Interviewer: The target is the sulfurtransferase TusD homolog from Pseudomonas aeruginosa: MKFAIALFDPPHSPAARRALRFSEAALAGGHEIVRLFFYQDGVHSASANVVSGQDEFDLPAAWRELVERNGLDAVVCIAAALRRGVLNAEEAERYGRPGANLGAPWELSGLGQLHEAAQSADRLVCFGGDR

The starting design is an 81-residue minibinder: GIKIVIDDSKGKYFELEAKDDPSKITAKASDSEGLKVEIKENEAKITYGDKTAIVPVDLKKMSPLMVLIKLKIPIKDLINQ

Predicted complex (target, then binder):
């Protein structure tokens, strides 16, 4: 089965943890993830500046490892990211900001990437957005 | 068509499907047969059992996917009342 995964909640949220567990289980079950899309507060899960405590699961690191190990197409919504201070080097320079907090493997792109994934996948599975 | 599955933190989920006609949405809750969605040009009416919610939408400006995403929170709220 082909899945697209959308995450709407911040790092260390219960929904973000469930999204990771679902993604791991889908890949372990021989399914395909055609795109991982971070939207709204979910964009923070890709930020290099998120700090995890000593005794908590390092969810941002786990997402990066999942994406890199499996060669996932990992997209962060550019409008949601910019509004929340999540910038790659190009956007940080364009807007004159002190530094970037987003890099590979994450790509900044628009909602067109979510639309394309939803049409290509058998299911778009959405996590979070309970606020 | 576009099929989305929305995870609900209480061990539930619900499914929405938008077929070729953006005004025709089918809905299914994991724990009930009572979830229904009616779409008109400027509003969506969500029914869950005896409960109803009205959600403004704009079919002139919104893609089918964006309509489904807009319904996510109102449906969660209605189911969890």
């Amino acid at each position: 089965m082909k899945f697209a995964i959308a995450l709407f909640d911040p790092p260390h949220s219960p929904a973000a943890r469930r999204a990771l567990r679902f993604s791991e289980a889908a890949l372990a079950g021989g399914h395909e993830i055609v795109r991982l899309f971070f939207y709204q507060d979910g964009v923070h899960s890709a930020s290099a500046n998120v700090v995890s405590g000593q005794d908590e699961f390092d969810l941002p690191a786990a997402w990066r490892e999942l994406v890199e190990r499996n060669g996932l197409d990992a997209v962060v919504c550019i409008a949601a990211a910019l509004r929340r201070g999540v910038l790659n080097a190009e956007e940080a320079e364009r807007y004159g900001r002190p530094g970037a907090n987003l890099g590979a493997p994450w790509e900044l792109s628009g909602l067109g990437q979510l639309h394309e994934a939803a049409q290509s996948a058998d299911r778009l599975v959405c996590f979070g957005g309970d606020r | 068509g576009i099929k989305i599955v929305i995870d609900d933190s209480k061990g539930k989920y619900f499914e929405l499907e938008a077929k070729d006609d953006p005004s025709k949405i089918t809905a299914k809750a994991s724990d009930s047969e009572g979830l229904k969605v009616e779409i008109k040009e400027n509003e969506a009416k969500i029914t869950y059992g005896d409960k109803t919610a009205i959600v403004p939408v704009d079919l002139k400006k919104m893609s089918p996917l964006m309509v489904l995403i807009k319904l996510k929170i109102p449906i969660k709220d209605l189911i969890n009342q």

How does it sit?

Designer: All structures and shifts in binding here are predictions, not measurements. The binder's first strand pairs with a target strand, with Lys3, Val5 and Asp7 making backbone hydrogen bonds to target Leu124 and Cys126. Asp7 also forms a salt bridge with target Arg18. Along the binder's helix, Leu65 and Met66 rest around target His115, Ile69 and Lys72 meet target Phe8, and Ile73 and Lys76 reach the target's tail, Gly128 to Arg131.

Interviewer: What do Lys3Asp, Val5Trp, Ile69Leu and Ile73Thr do to the binder?

Designer: That variant ranks far lower. Asp3 turns a like-charge pairing with target Arg123 into a salt bridge, and Trp5 keeps valine's partners. But the binder's helix loosens from target Phe8 and Ala118, which may outweigh the better charge match.

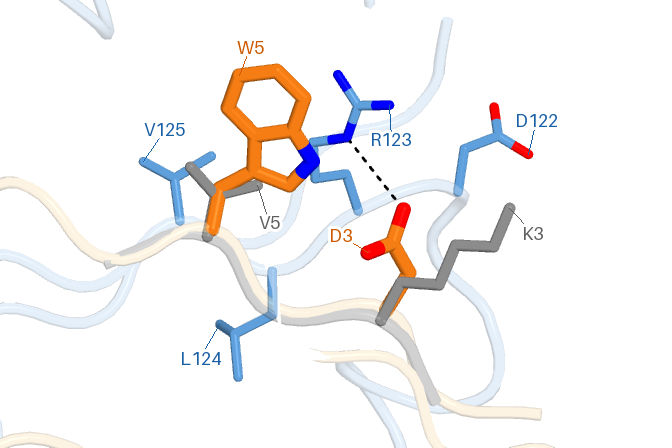
Val5Trp and Lys3Asp by target Arg123 and Val125, with old side chains gray, new ones orange and target residues blue. Each close-up shows one of several predicted models, with close polar atoms joined by dashes; the text goes by what most predictions agree on, which may be fewer bonds.

Interviewer: And Ile73Arg alone?

Designer: It is expected to hurt. Isoleucine lies against target Gly129, whereas arginine hydrogen-bonds to the tail's backbone. Those bonds may not repay the cost of immobilizing a long, solvated side chain.

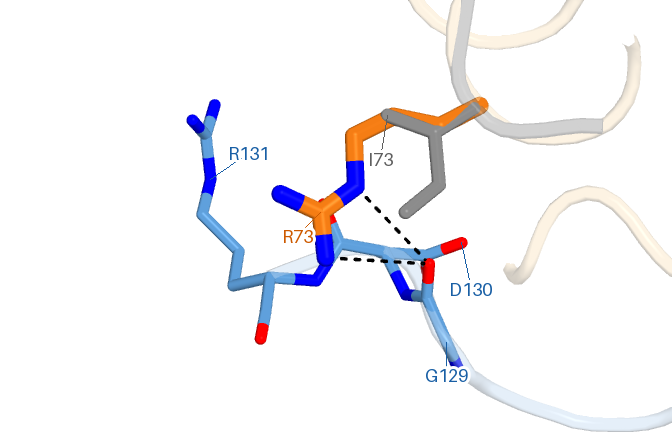
Ile73Arg beside target Gly129, Asp130 and Arg131.

Interviewer: What about Ile2Met, Lys3Gln, Val5Phe and Lys76Leu?

Designer: This variant is predicted to bind much more weakly. Phe5 loses valine's contact with target Arg123, and Leu76 gives up the salt bridge to target Asp130, which now has binder Asp8 and Asp77 nearby. Repulsion could contribute.

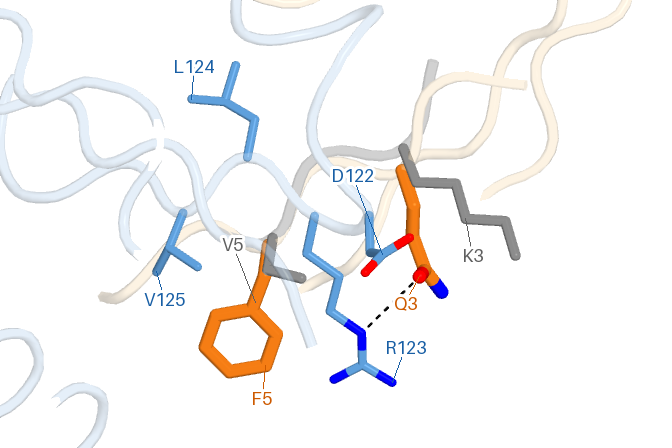
Val5Phe and Lys3Gln beside target Arg123 and Val125.

Interviewer: How about Ile4Met, Val5Ile, Ile39Val and Lys72Arg?

Designer: Together they are predicted to stabilize the complex, and this becomes the working design. Met4 and Arg72 keep their predecessors' contacts and both reach target Cys126. Ile5 stays against target Arg123 and Val125, while Val39 has no lasting target contact. Closer packing around Cys126 is a plausible reason, though no single change can be credited.

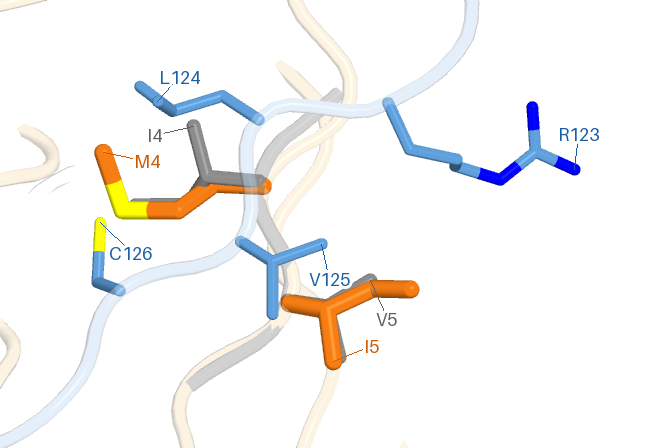
Val5Ile and Ile4Met along target Arg123 to Cys126.

Interviewer: What does Lys3Phe do from there?

Designer: It ranks far lower. Lysine lies against target Arg123 despite their like charges, but with phenylalanine the binder cannot be placed reliably, so no contacts explain the drop.

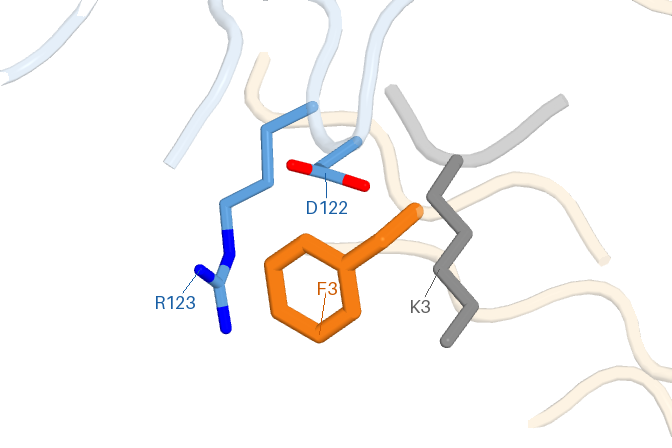
Lys3Phe with target Asp122 and Arg123.

Interviewer: And Gly1Asn, Lys3Trp, Asp8Tyr and Ser9Tyr?

Designer: Predicted binding is about the same, so the working design stays. Trp3 keeps lysine's contacts with target Arg123 and Leu124, and the others remain peripheral. An aromatic ring can apparently fit at position 3.

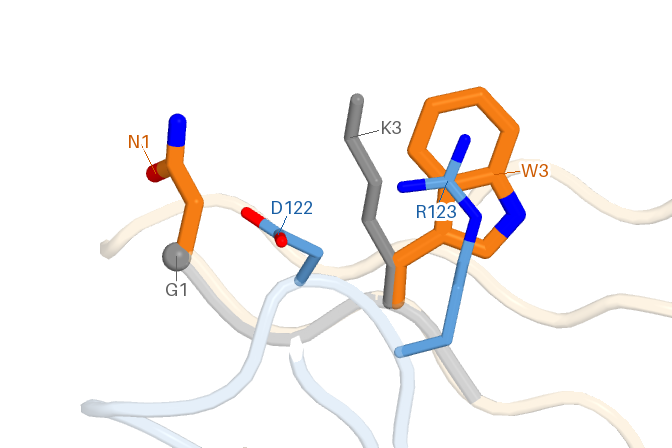
Lys3Trp and Gly1Asn with target Asp122 and Arg123.

Interviewer: What comes of Met4Leu, Ile5Phe, Asp7Ser and Ile73Phe?

Designer: They are expected to hurt badly. No dependable arrangement emerges. Serine cannot replace aspartate's salt bridge to target Arg18, but that is only one possible cause.

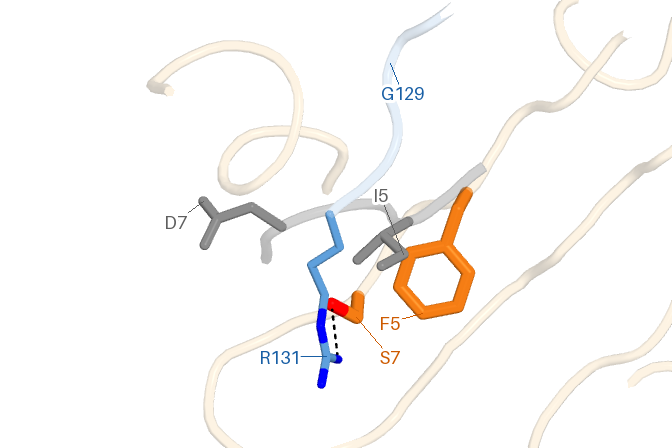
Ile5Phe and Asp7Ser with target Gly129 and Arg131, the old binder overlaid on the new pose.

Interviewer: What about Ser9Glu?

Designer: It is predicted to destabilize the complex. Serine only grazes the target, while glutamate sits near target Asp9 and Asp130, suggesting repulsion in this setting. Binder Arg72 also loses target Cys126.

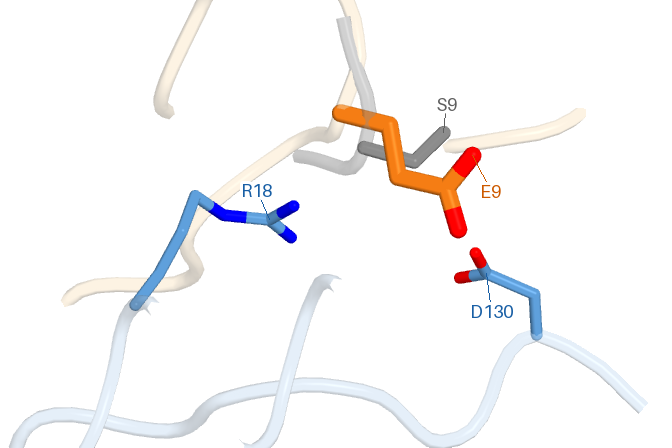
Ser9Glu with target Arg18 and Asp130.

Interviewer: And Ser9Ile?

Designer: That ranks lower too. Isoleucine finds no lasting partner, and binder Arg72 again leaves target Cys126, so charge is unlikely to be the whole story at this position.

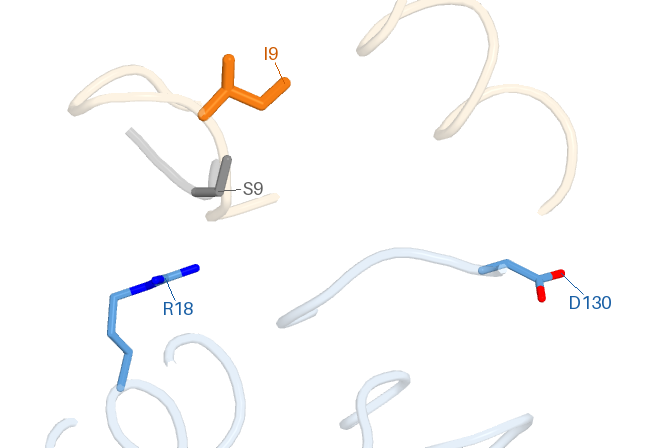
Ser9Ile with target Arg18 and Asp130.

Interviewer: How do Ile5Val, Arg72Phe, Lys76Gln and Asp77Glu fare?

Designer: The variant is predicted to bind far more weakly. Phe72 packs broadly but lacks arginine's hydrogen bond to target Gly128, and Gln76 drops the salt bridge to target Asp130. Binder Asp7 also loses its bonds to target Arg18 and Cys126. Extra packing seems a poor substitute for these polar links.

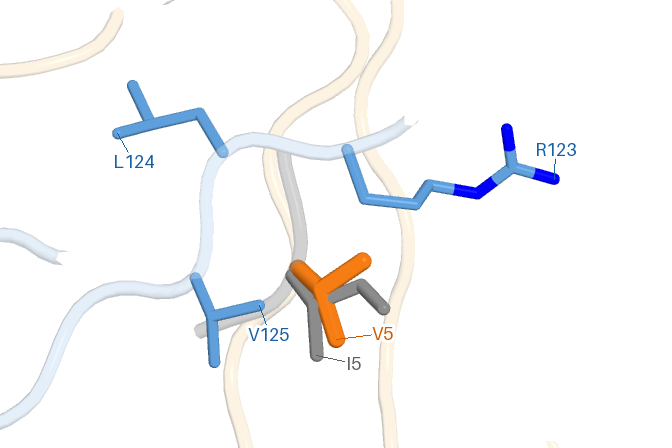
Ile5Val beside target Arg123, Leu124 and Val125.

Interviewer: What does Ile79Ala do?

Designer: It is expected to help, and joins the working design. Neither side chain steadily touches the target. Binder Arg72 gains a hydrogen bond to the backbone of target Gly129, so the effect may be indirect.

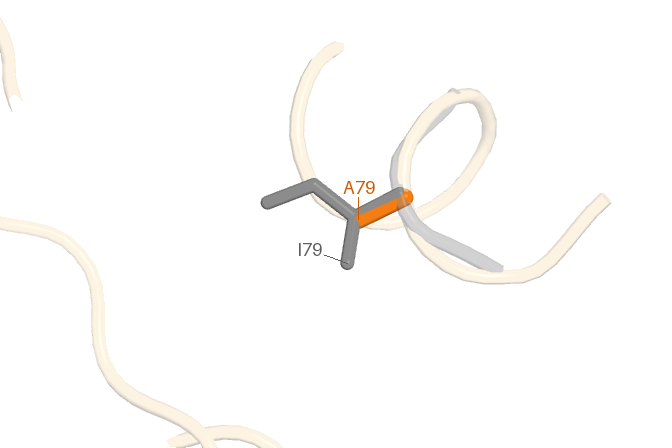
Ile79Ala, with no target residue close enough to draw.

Interviewer: And Met4Ile, Asp7Glu, Ser9Glu and Arg72Lys?

Designer: They rank far lower. Met4, Asp7 and Arg72 all engage target Cys126, so altering them together may be too much. The variant's placement is too uncertain to tell.

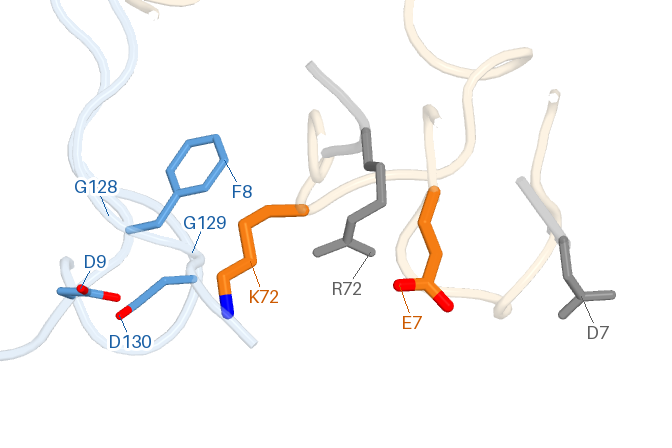
Arg72Lys and Asp7Glu with target Phe8, Asp9 and Gly128 to Asp130, the old binder overlaid on the new pose.

Interviewer: What about Asp8Gln, Ser9Glu, Ile69Leu and Pro74Ala?

Designer: This variant is predicted to bind slightly more tightly and becomes the working design. Leu69 keeps the contact with target Phe8, and Gln8 and Glu9 only brush target Arg18, so contacts explain little. Replacing proline may steady the helix, and removing Asp8's charge may make Glu9 tolerable.

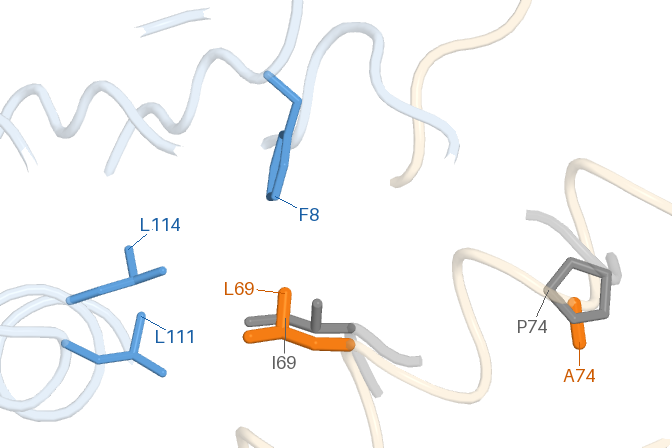
Ile69Leu and Pro74Ala with target Phe8, Leu111 and Leu114.

Interviewer: How does Asn42Lys fare?

Designer: It ranks about level and is not kept. This loop position has no lasting target contact either way, and new links elsewhere, including binder Asp77 to target Arg131, bring no evident benefit.

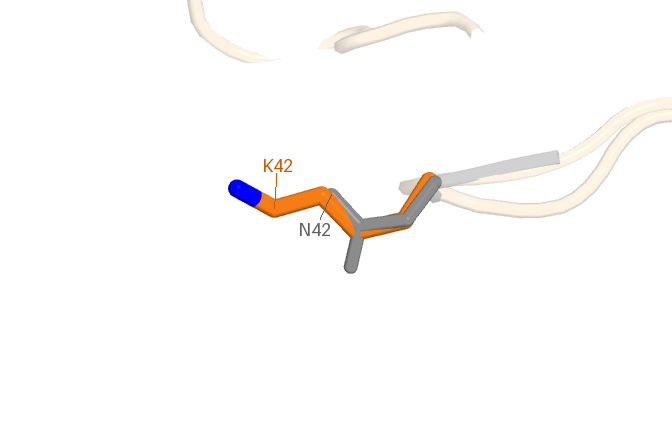
Asn42Lys, with no target residue close enough to draw.

Interviewer: And Ile5Val, Val39Ile, Arg72Lys and Ile73Pro?

Designer: Predicted binding is essentially unchanged, and the working design stands. Val5 preserves the strand contacts, Pro73 meets the target's tail, and Lys72 still reaches target Phe8, Cys126 and the tail's backbone, apparently covering arginine's role.

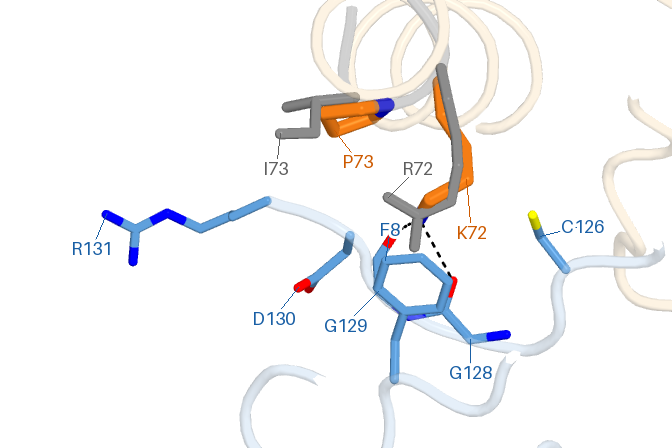
Arg72Lys and Ile73Pro with target Phe8, Cys126 and Gly128 to Arg131.

Interviewer: What about Asp7Glu, Phe14Tyr, Arg72Lys and Lys76Asn?

Designer: They are expected to hurt slightly. Glu7 keeps aspartate's contacts, Tyr14 stays off the interface, and Lys72 and Asn76 engage target Asp130. However, position 72 loses target Cys126 and binder Ile5 loses target Val125, which may offset those gains.

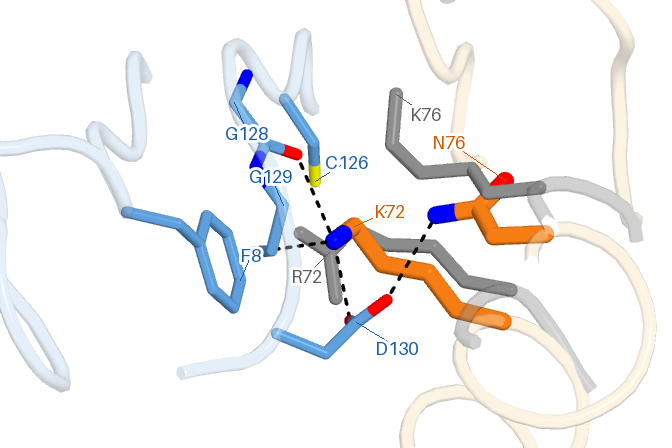
Arg72Lys and Lys76Asn with target Phe8, Cys126 and Gly128 to Asp130.

Interviewer: Which design is best overall?

Designer: The one carrying Ile4Met, Val5Ile, Asp8Gln, Ser9Glu, Ile39Val, Ile69Leu, Lys72Arg, Pro74Ala and Ile79Ala. It ranks far above the start, with a confidently predicted interface: GIKMIIDQEKGKYFELEAKDDPSKITAKASDSEGLKVEVKENEAKITYGDKTAIVPVDLKKMSPLMVLLKLRIAIKDLANQ

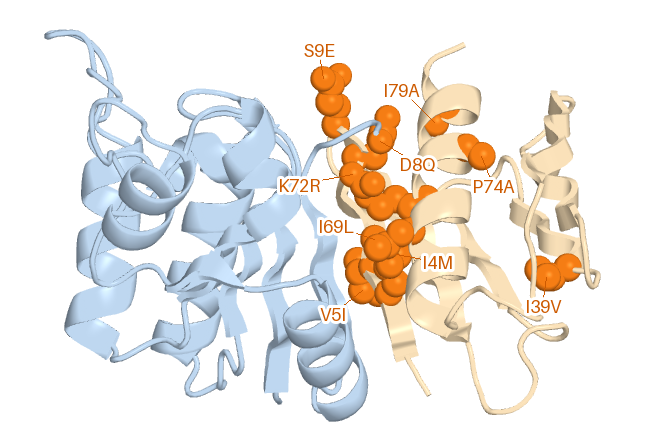
The final complex, with the target pale blue, the binder pale orange and side chains that differ from the start as orange spheres.

Interviewer: So what does this target want from a binder?

Designer: The predictions favor a strand paired with target Leu124 and Cys126. On that strand, they favor Met4 against Cys126, isoleucine or valine at position 5 against target Arg123 and Val125, and an acid at 7 for target Arg18. On the binder's helix, they favor aliphatic side chains at 65, for target Leu114 and His115, and at 69, for target Phe8. Position 72 suits a long basic residue that packs against target Phe8 and Cys126 while hydrogen-bonding to the tail's backbone. Away from the interface, alanine is preferred to isoleucine at 79.

They disfavor Phe3, Arg73, and Glu9 or Ile9 as lone changes to the binder. Aromatics at 5 or 72 and the loss of Lys76 also look worth avoiding, though these only appear alongside other changes.